# A minibinder against an AraC-type DNA-binding protein

A phenylalanine projecting from a helix was the landmark of this site, with small alanines and several basic side chains farther along the surface. The target was an AraC-type DNA-binding protein from Hyphomicrobiales, and the 94-residue minibinder met it with helices 1 and 4. All structures and binding effects described here came from prediction rather than measurement.

Target sequence: MWGQDGSRTSPSRSFVRVKLRAVIEARLADRALDASLVASAAGVSVRYANAVLADENTSIVQLIQARRLARCRQALGDPLQGGRTVSEIAYGWGFSDMTHFGRRFKLAYGVLPSALRRRVGQTL

Starting binder: SKEKKKKREKKADLIVKLANLLENWIKKQSSDDDDDDEDIFKKIEKIIKKLLKSNPNGPLVKFKENPKNLTPSEFVKLLEILLKEVKKESSDSD

In silico complex, binder last:
């Protein structure tokens, strides 16, 4: 049973991948969340966890960052959260460096966080 | 709201518990341990019932009655569907 997609992965490897992603979603706002905590909760080493995620061209750290960026984008686009600054939203999802946040956000979404916030402020 | 955020976190925690139970069940199949399957599937059914309360007509309905008949691949697909729902739950009005 060998291939380059999900058909070559054993059920155990697929379940580890799902557990890693579920742990990340469950604790995404926790500022202490790191690769060691995620791997431990999934019952595997950090090295094995990253090997499993490499099948999808990502790692624990990259996945945490991507999911946090997605939550920030949701918050920045939500008119009901217009009272929160860009910094408050980013720090609330565990970012500590606004320059890094801004760069990663723009790489992921094609616009700066402040530009997305301005679009929300300009709608009715 | 904080309450919607806590609900998403609880749902994701249930997904982790479900994944652990399914992984343990698969490991037991290979280790030839004979009688704990019933306890594992009762725990699985309980978790599926909790998840169905939040979405009674969602994709989980077909897993409601006989999870023992599902292959490990089908369980992975189930878990991926549940994760996709958690990722999409961002609206505070729902």
């Amino acid at each position: 049973m060998w291939g380059q997609d999900g058909s070559r992965t054993s059920p155990s490897r697929s379940f580890v991948r799902v557990k890693l992603r579920a742990v990340i979603e469950a604790r995404l706002a926790d500022r202490a969340l790191d690769a060691s905590l995620v791997a431990s909760a999934a019952g595997v080493s950090v090295r094995y966890a990253n090997a499993v995620l490499a099948d999808e061209n990502t790692s624990i750290v990259q996945l945490i960052q991507a999911r946090r960026l997605a939550r920030c984008r949701q918050a920045l686009g939500d008119p009901l959260q217009g009272g929160r600054t860009v910094s408050e939203i980013a720090y609330g999802w565990g970012f500590s460096d606004m320059t890094h946040f801004g760069r990663r956000f723009k790489l992921a979404y094609g616009v700066l966080p402040s530009a997305l916030r301005r679009r929300v402020g300009q709608t009715l | 709201s904080k309450e919607k955020k806590k609900k998403r976190e609880k749902k994701a925690d249930l997904i982790v518990k479900l994944a652990n139970l399914l992984e343990n069940w698969i490991k037991k199949q290979s280790s030839d341990d004979d009688d704990d399957d019933e306890d594992i599937f009762k725990k699985i059914e309980k978790i599926i019932k909790k998840l169905l309360k939040s979405n009674p007509n969602g994709p989980l309905v077909k897993f409601k009655e006989n999870p023992k008949n599902l292959t490990p691949s089908e369980f992975v697909k189930l878990l991926e569907i549940l994760l996709k729902e958690v990722k999409k739950e961002s609206s505070d009005s729902d």

Each variant was made by mutating the running best binder, initially the starting design, and was compared with it.

## Helix 1 and the target's Ala26 and Lys19

The first variant combined A12W, N20Y, K87L and D92L. Binder Ala12 had packed on target Ala26, Asn20 had hydrogen-bonded to target Lys19, Lys87 had lain against target Glu25 and Arg67, and Asp92 had no steady contact. Together the mutations were predicted to leave a far poorer binder. No reliable pose emerged. Tryptophan may have been too bulky, but no single mutation could be blamed.

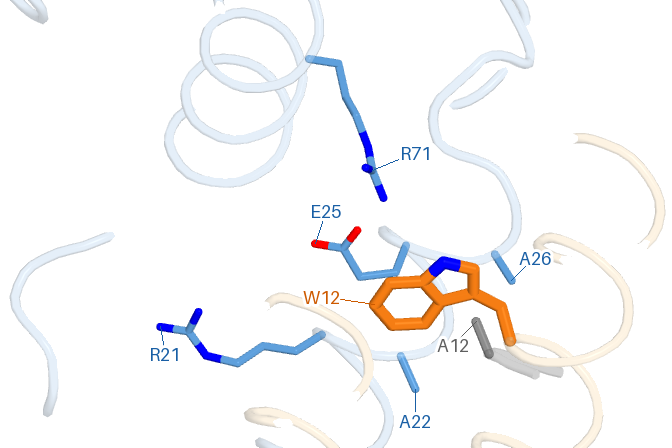
A12W overlaid on the earlier pose near target Ala22, Glu25 and Ala26, with the old side chain gray, the new one orange and target residues blue. Dashes in these pictures mark polar contacts in a single prediction; the discussion ignores those that don't recur across predictions.

E23R replaced a binder glutamate that packed on target Phe15 and formed a salt bridge with target Lys19. The modelled complex seemed much more loosely bound. The binder had no dependable placement, plausibly because an attraction to Lys19 had become a repulsion.

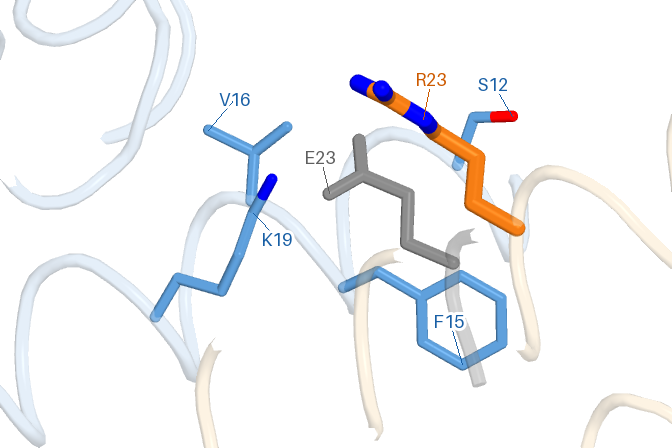
E23R with target Ser12, Phe15 and Lys19.

A12K lengthened the binder alanine resting on target Ala26. In silico, it lowered affinity sharply. The pose could not be resolved with confidence. Alanine lets helices approach closely, and a long, charged side chain probably did not fit that gap.

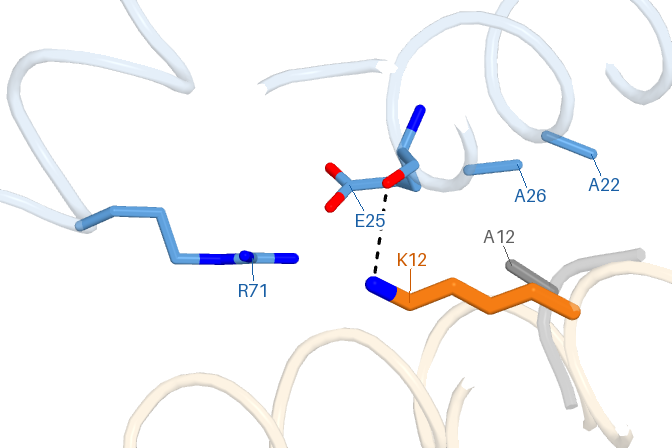
A12K with target Ala22, Glu25, Ala26 and Arg71.

## Helix 4 and the target's arginines

K87E reversed the charge of a binder lysine that packed on target Glu25 and Arg67 and sat near the like charge of target Arg21. This variant was predicted to form a stronger interaction, and it became the running best. Glu87 kept the packing, made a salt bridge with Arg21 and gained a backbone hydrogen bond to Arg67. Exchanging repulsion for attraction probably helped in this pose, although the acid now lay near Glu25.

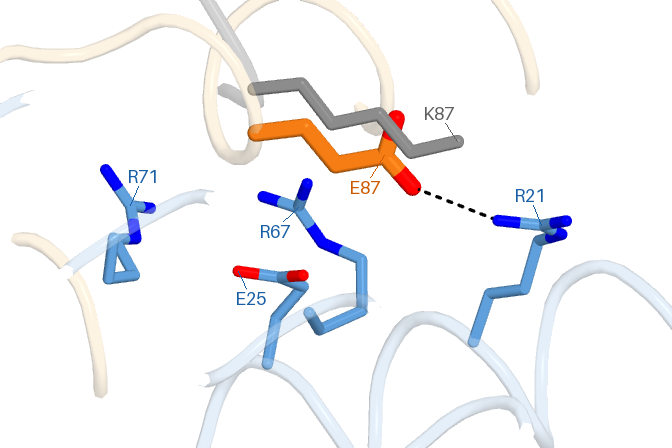
K87E with target Arg21, Glu25, Arg67 and Arg71.

Next came N20D, N69G, L83V and K88A together. Binder Asn20 had hydrogen-bonded to target Lys19, Leu83 had packed on target Val18, Arg21 and Ala22, and Lys88 had made a backbone hydrogen bond to target Gln74. Asn69 lay in a loop without steady contact. Introducing the set raised predicted affinity, and all four were carried forward in the new running best.

Asp20 formed a salt bridge with Lys19, Val83 kept Arg21 and Ala22, Ala88 only grazed target Arg71, and Gly69 stayed clear. Binder Ala12 moved from target Ala26 to Ala22, while binder Val86 picked up Ala26. The charge pair and the repacking were both plausible contributors, but no mutation was tested alone.

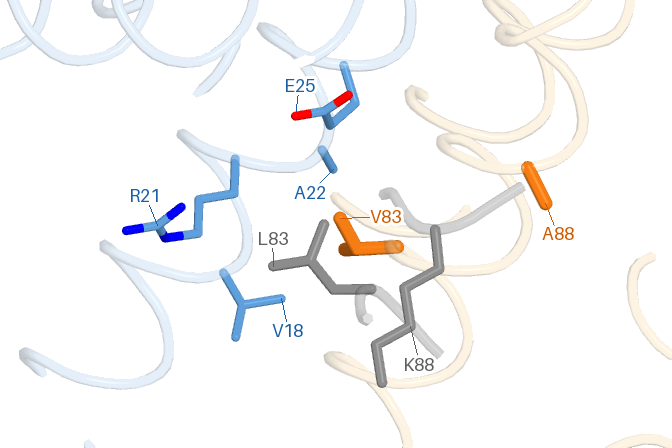
L83V and K88A with target Val18, Arg21, Ala22 and Glu25.

## Along the length of helix 1

Another variant joined E9R, E23Q, N55E and P72E. Binder Glu9 had packed on target Arg27, Glu23 now hydrogen-bonded to target Ser12 while touching Phe15, Pro72 had rested on target Pro11, and Asn55 had no steady partner. Against the running best, the combination was predicted to leave a poorer binder. The pose shifted: Arg9 reached target Ala26 and formed a salt bridge with Asp30, while Gln23 lost the Ser12 bond. The new salt bridge apparently could not offset the other changes.

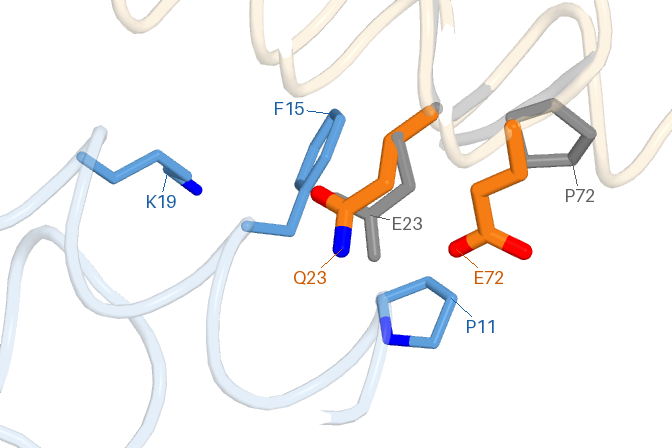
E23Q and P72E with target Pro11, Phe15 and Lys19, the old binder overlaid on the new pose.

L22V shortened a binder leucine that packed on target Phe15. The predicted complex seemed about as tightly bound, so leucine stayed. Valine still touched the ring, suggesting that a smaller hydrophobic group sufficed.

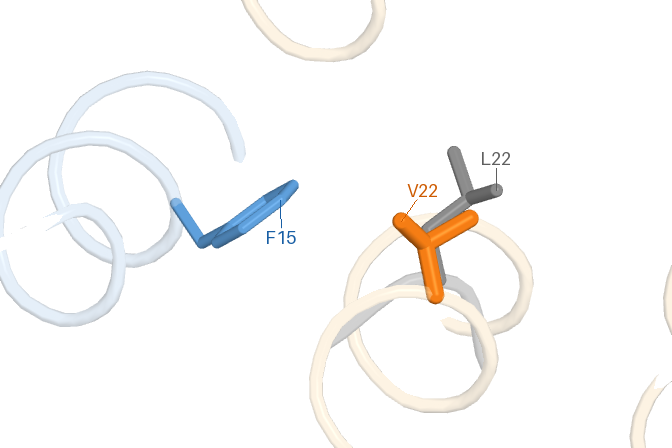
L22V with target Phe15.

I15V trimmed a methyl group from the binder isoleucine on target Ala22. In silico, it lowered affinity. Val15 still touched Ala22, but the pose shifted, and binder Ala12 and Val83 lost that contact. Isoleucine's extra bulk may have set the spacing between the helices.

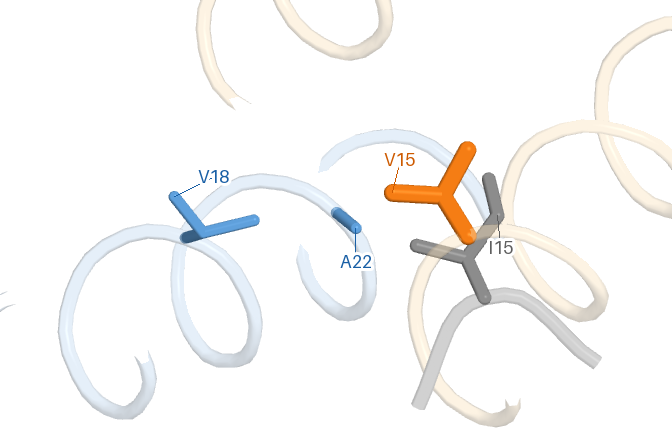
I15V with target Val18 and Ala22.

E9F put an aromatic ring in place of the binder glutamate on target Arg27. Carrying it, the binder formed a weaker predicted interaction. Phe9 packed on target Ala26, Ala29 and Trp93, but the pose moved and binder Glu23 lost its bond to target Ser12. Local packing seemed to come at the expense of the fit elsewhere.

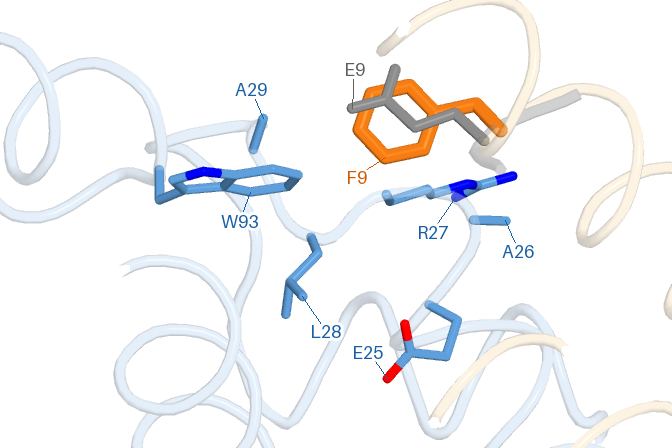
E9F with target Ala26, Arg27, Ala29 and Trp93, the old binder overlaid on the new pose.

## Around the target's Phe15

E23I, I26L, E80G and S91Y were made together. Binder Glu23 had contacted target Ser12 and Phe15, and Ile26 had packed on target Trp2 and Phe15. Glu80 had only brushed target Val18, and Ser91 target Arg71, Gln74 and Trp93. The set greatly lowered predicted affinity. Ile23 lacked the Ser12 bond, Leu26 traded Trp2 for Pro11, and Tyr91 packed on Trp93. The lost bond may have mattered, as may a helix-weakening glycine, but their effects could not be separated.

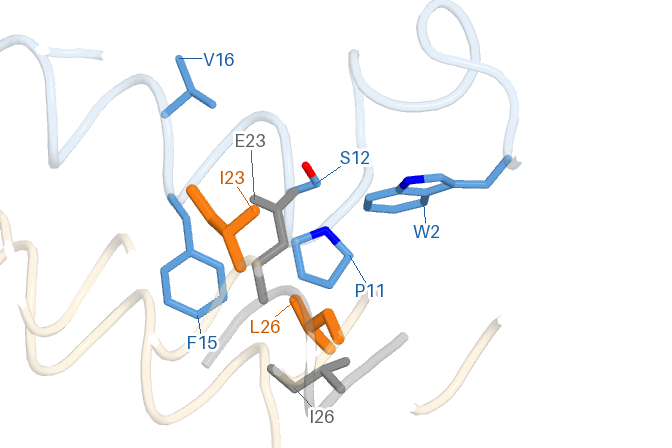
E23I and I26L with target Trp2, Pro11, Ser12 and Phe15.

L22F enlarged the binder leucine beside target Phe15. It was predicted to leave the binder essentially unchanged and was not kept. Phe22 packed on the same ring, and binder Glu9 gained a salt bridge with target Arg27. Together with the valine result, this suggested that position 22 tolerated a range of hydrophobic sizes.

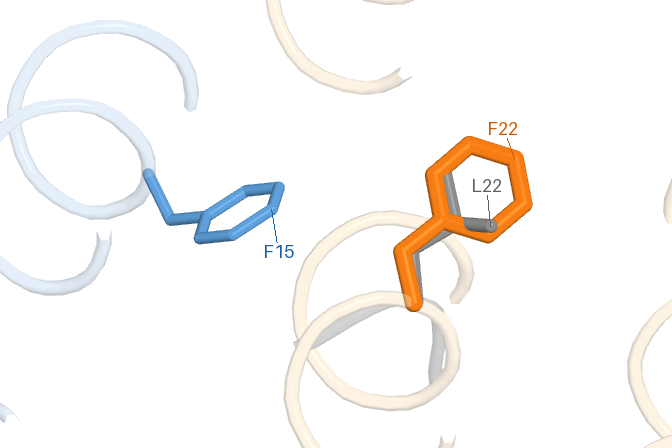
L22F with target Phe15.

E23M removed the binder carboxylate that bonded to target Ser12 beside Phe15. The modelled complex seemed more loosely bound. Methionine packed on target Phe15 and Lys19, but the hydrogen bond vanished and the pose shifted. Packing alone apparently could not replace an acid that suited both the serine hydroxyl and the nearby lysine.

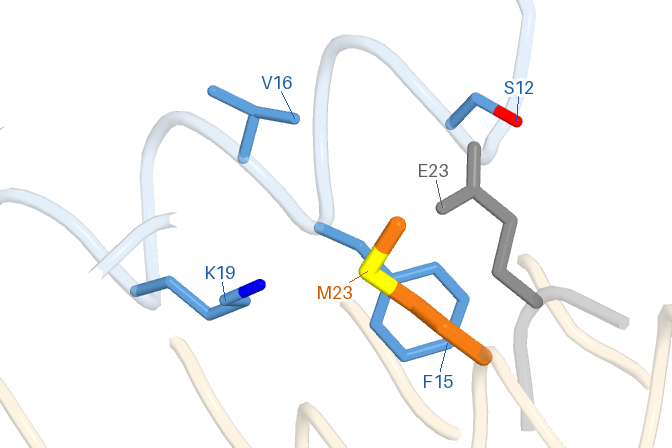
E23M with target Ser12, Phe15 and Lys19.

V76F enlarged a binder valine lying on target Ser14 and Phe15. In silico, affinity was about the same, and valine stayed. Phe76 also reached target Val18, while binder Pro72 lost target Pro11, so gain and loss may have cancelled.

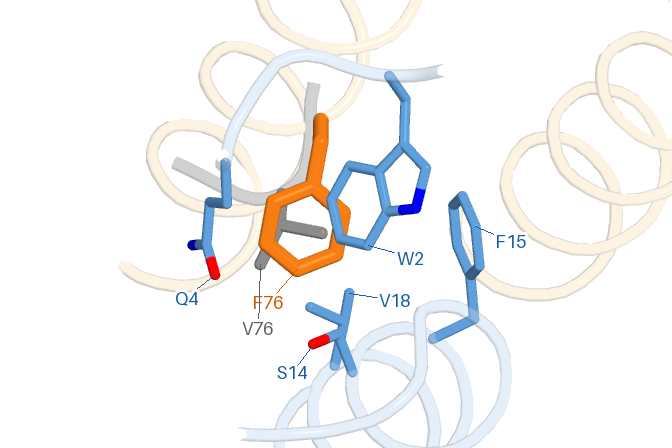
V76F with target Ser14, Phe15 and Val18.

The next variant carried E23M, V76A, L79W and S91Q. Binder Glu23, Val76 and Leu79 had all touched target Phe15, along with target Ser12, Ser14 and Val18 respectively, whereas Ser91 had only marginal contacts. The predicted interaction was far weaker than that of the running best. No trustworthy pose was found. E23M alone had cost less, so the other mutations probably added harm, perhaps through crowding by tryptophan.

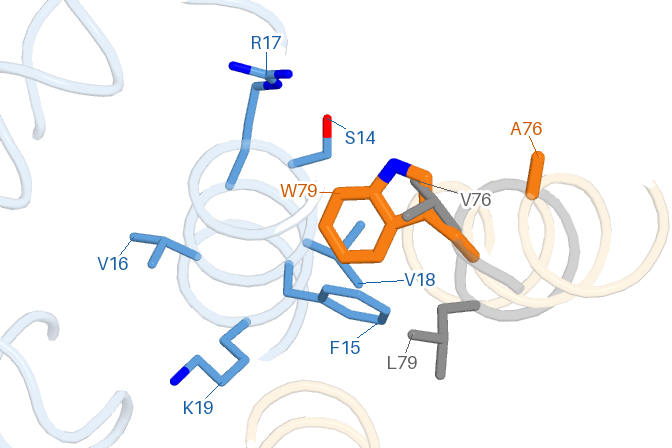
L79W and V76A overlaid on the earlier pose near target Ser14, Phe15 and Val18.

L79F changed only the binder leucine packed on target Phe15 and Val18. Introducing it lowered predicted affinity steeply. Phenylalanine touched the same residues, so the contacts did not explain the drop. A rigid, flat ring may have fitted less well than branched leucine.

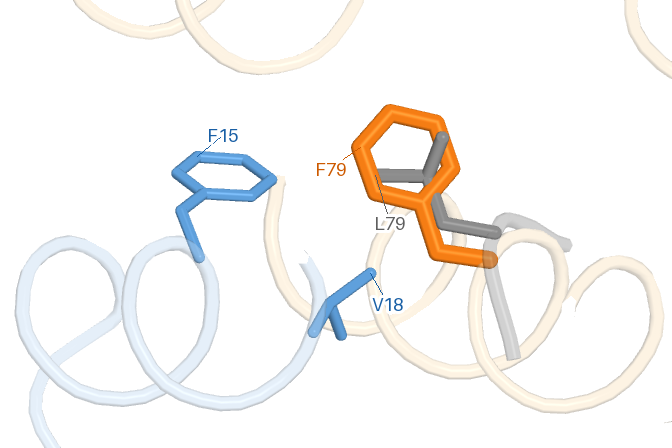
L79F with target Phe15 and Val18.

## The middle and rim of the site

A12Q replaced the binder alanine that now sat on target Ala22. It was predicted to leave a much poorer binder. As with lysine here, no convincing pose formed. Since glutamine is neutral, size seemed a likelier explanation than charge alone.

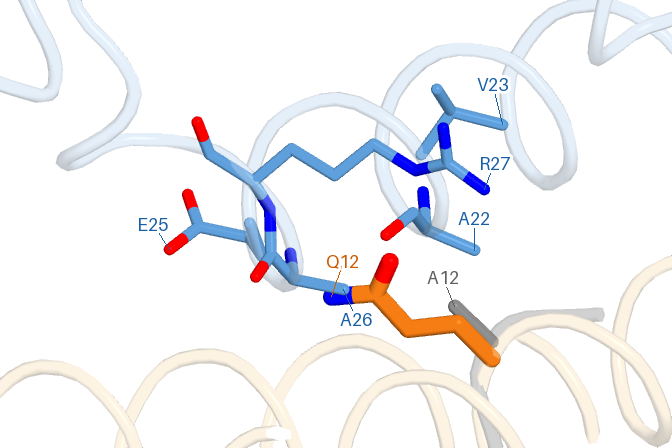
A12Q overlaid on the earlier pose near target Ala22, Val23, Glu25 and Ala26.

E9K reversed the charge of the binder glutamate against target Arg27. The computed complex seemed more loosely bound. Lys9 packed on target Ala26 instead, the pose shifted, and the bond from binder Glu23 to target Ser12 was lost. Every variant that replaced Glu9 had moved the pose, suggesting that an acid beside Arg27 helped to position helix 1.

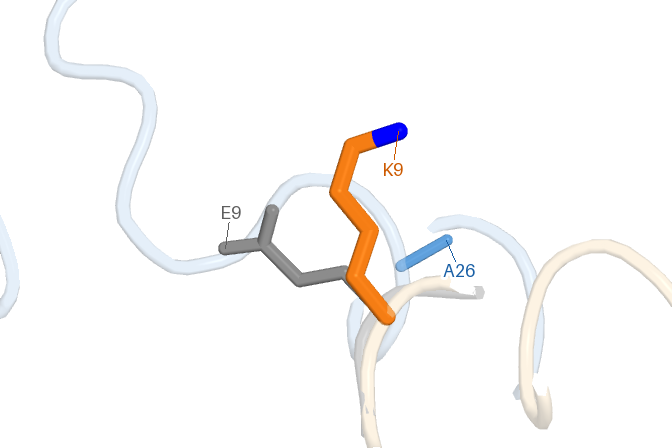
E9K with target Ala26, the old binder overlaid on the new pose.

I15M, E23Q, F75L and L79K came as a set. Binder Ile15 had packed on target Ala22, while Glu23, Phe75 and Leu79 had flanked target Phe15, with Glu23 also bonding to Ser12 and Leu79 touching Val18. In silico, affinity fell sharply. The binder could not be placed reliably. A lysine in the hydrophobic cluster was a likely liability, though it was never tested alone.

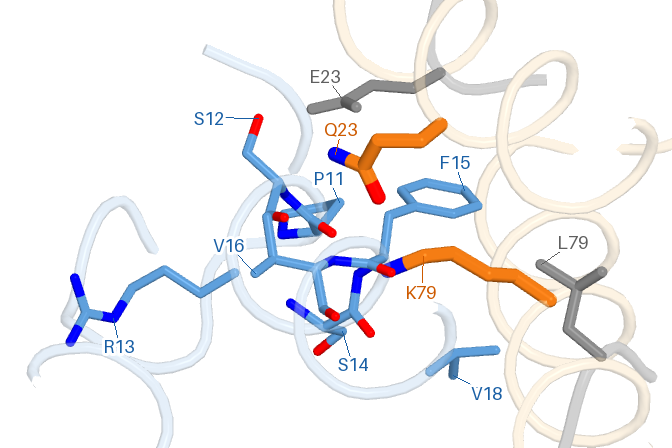
E23Q and L79K overlaid on the earlier pose near target Ser12, Phe15 and Val18.

E87K restored the binder's original lysine. By now Glu87 formed a salt bridge with target Arg67, lay against target Glu25 and made a backbone hydrogen bond to target Arg71. The variant's predicted interaction roughly matched that of the running best, so glutamate stayed. Lys87 kept the Glu25 packing and backbone bond but faced the like charge of Arg67, while binder Glu9 gained a salt bridge with target Arg27. Either charge met an unfavorable neighbor here, and glutamate's earlier advantage probably depended on the surrounding residues and pose.

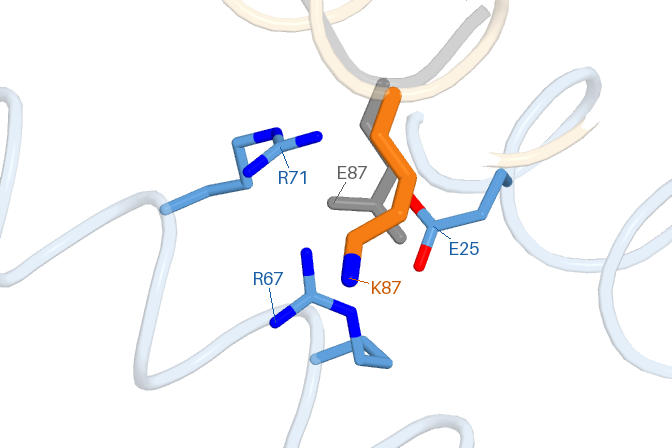
E87K with target Glu25, Arg67 and Arg71.

## The whole interface

The best design overall carried N20D, N69G, L83V, K87E and K88A. It was predicted to bind far better than the starting design, with a confidently modelled interface.

Final binder: SKEKKKKREKKADLIVKLADLLENWIKKQSSDDDDDDEDIFKKIEKIIKKLLKSNPNGPLVKFKENPKGLTPSEFVKLLEILVKEVEAESSDSD

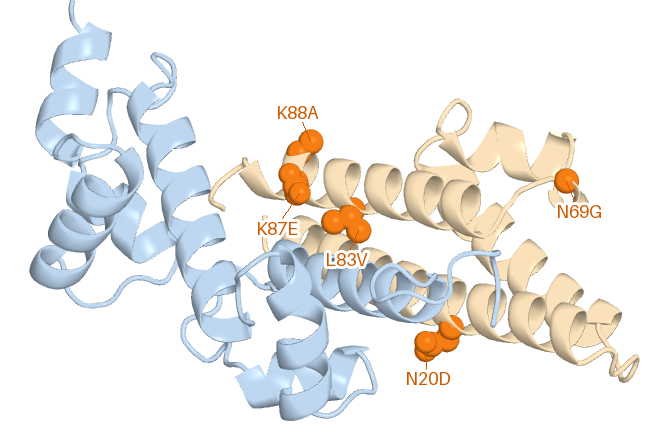
The final complex, with the target pale blue, the binder pale orange and side chains that differ from the start as orange spheres.

The predictions favored a hydrophobic cradle for target Phe15, built from binder Leu22, Ile26, Phe75, Val76 and Leu79. Position 22 accepted valine or phenylalanine and position 76 accepted phenylalanine, but position 79 preferred leucine. Over target Ala22 they favored close packing, with alanine at binder position 12 and isoleucine at 15. Binder Val83 and Val86 continued the packing toward target Ala26.

Around this core they favored binder acids: Glu23 by target Ser12 and Glu9 by target Arg27. The best design also paired Asp13 with Arg27 and Asp20 with target Lys19, though neither was tested in isolation, and it tolerated either charge at position 87. The choices to avoid, as modelled, were long side chains at binder position 12, an aromatic ring at 79, shortening Ile15, and giving up the acids at 9 and 23, even for new contacts.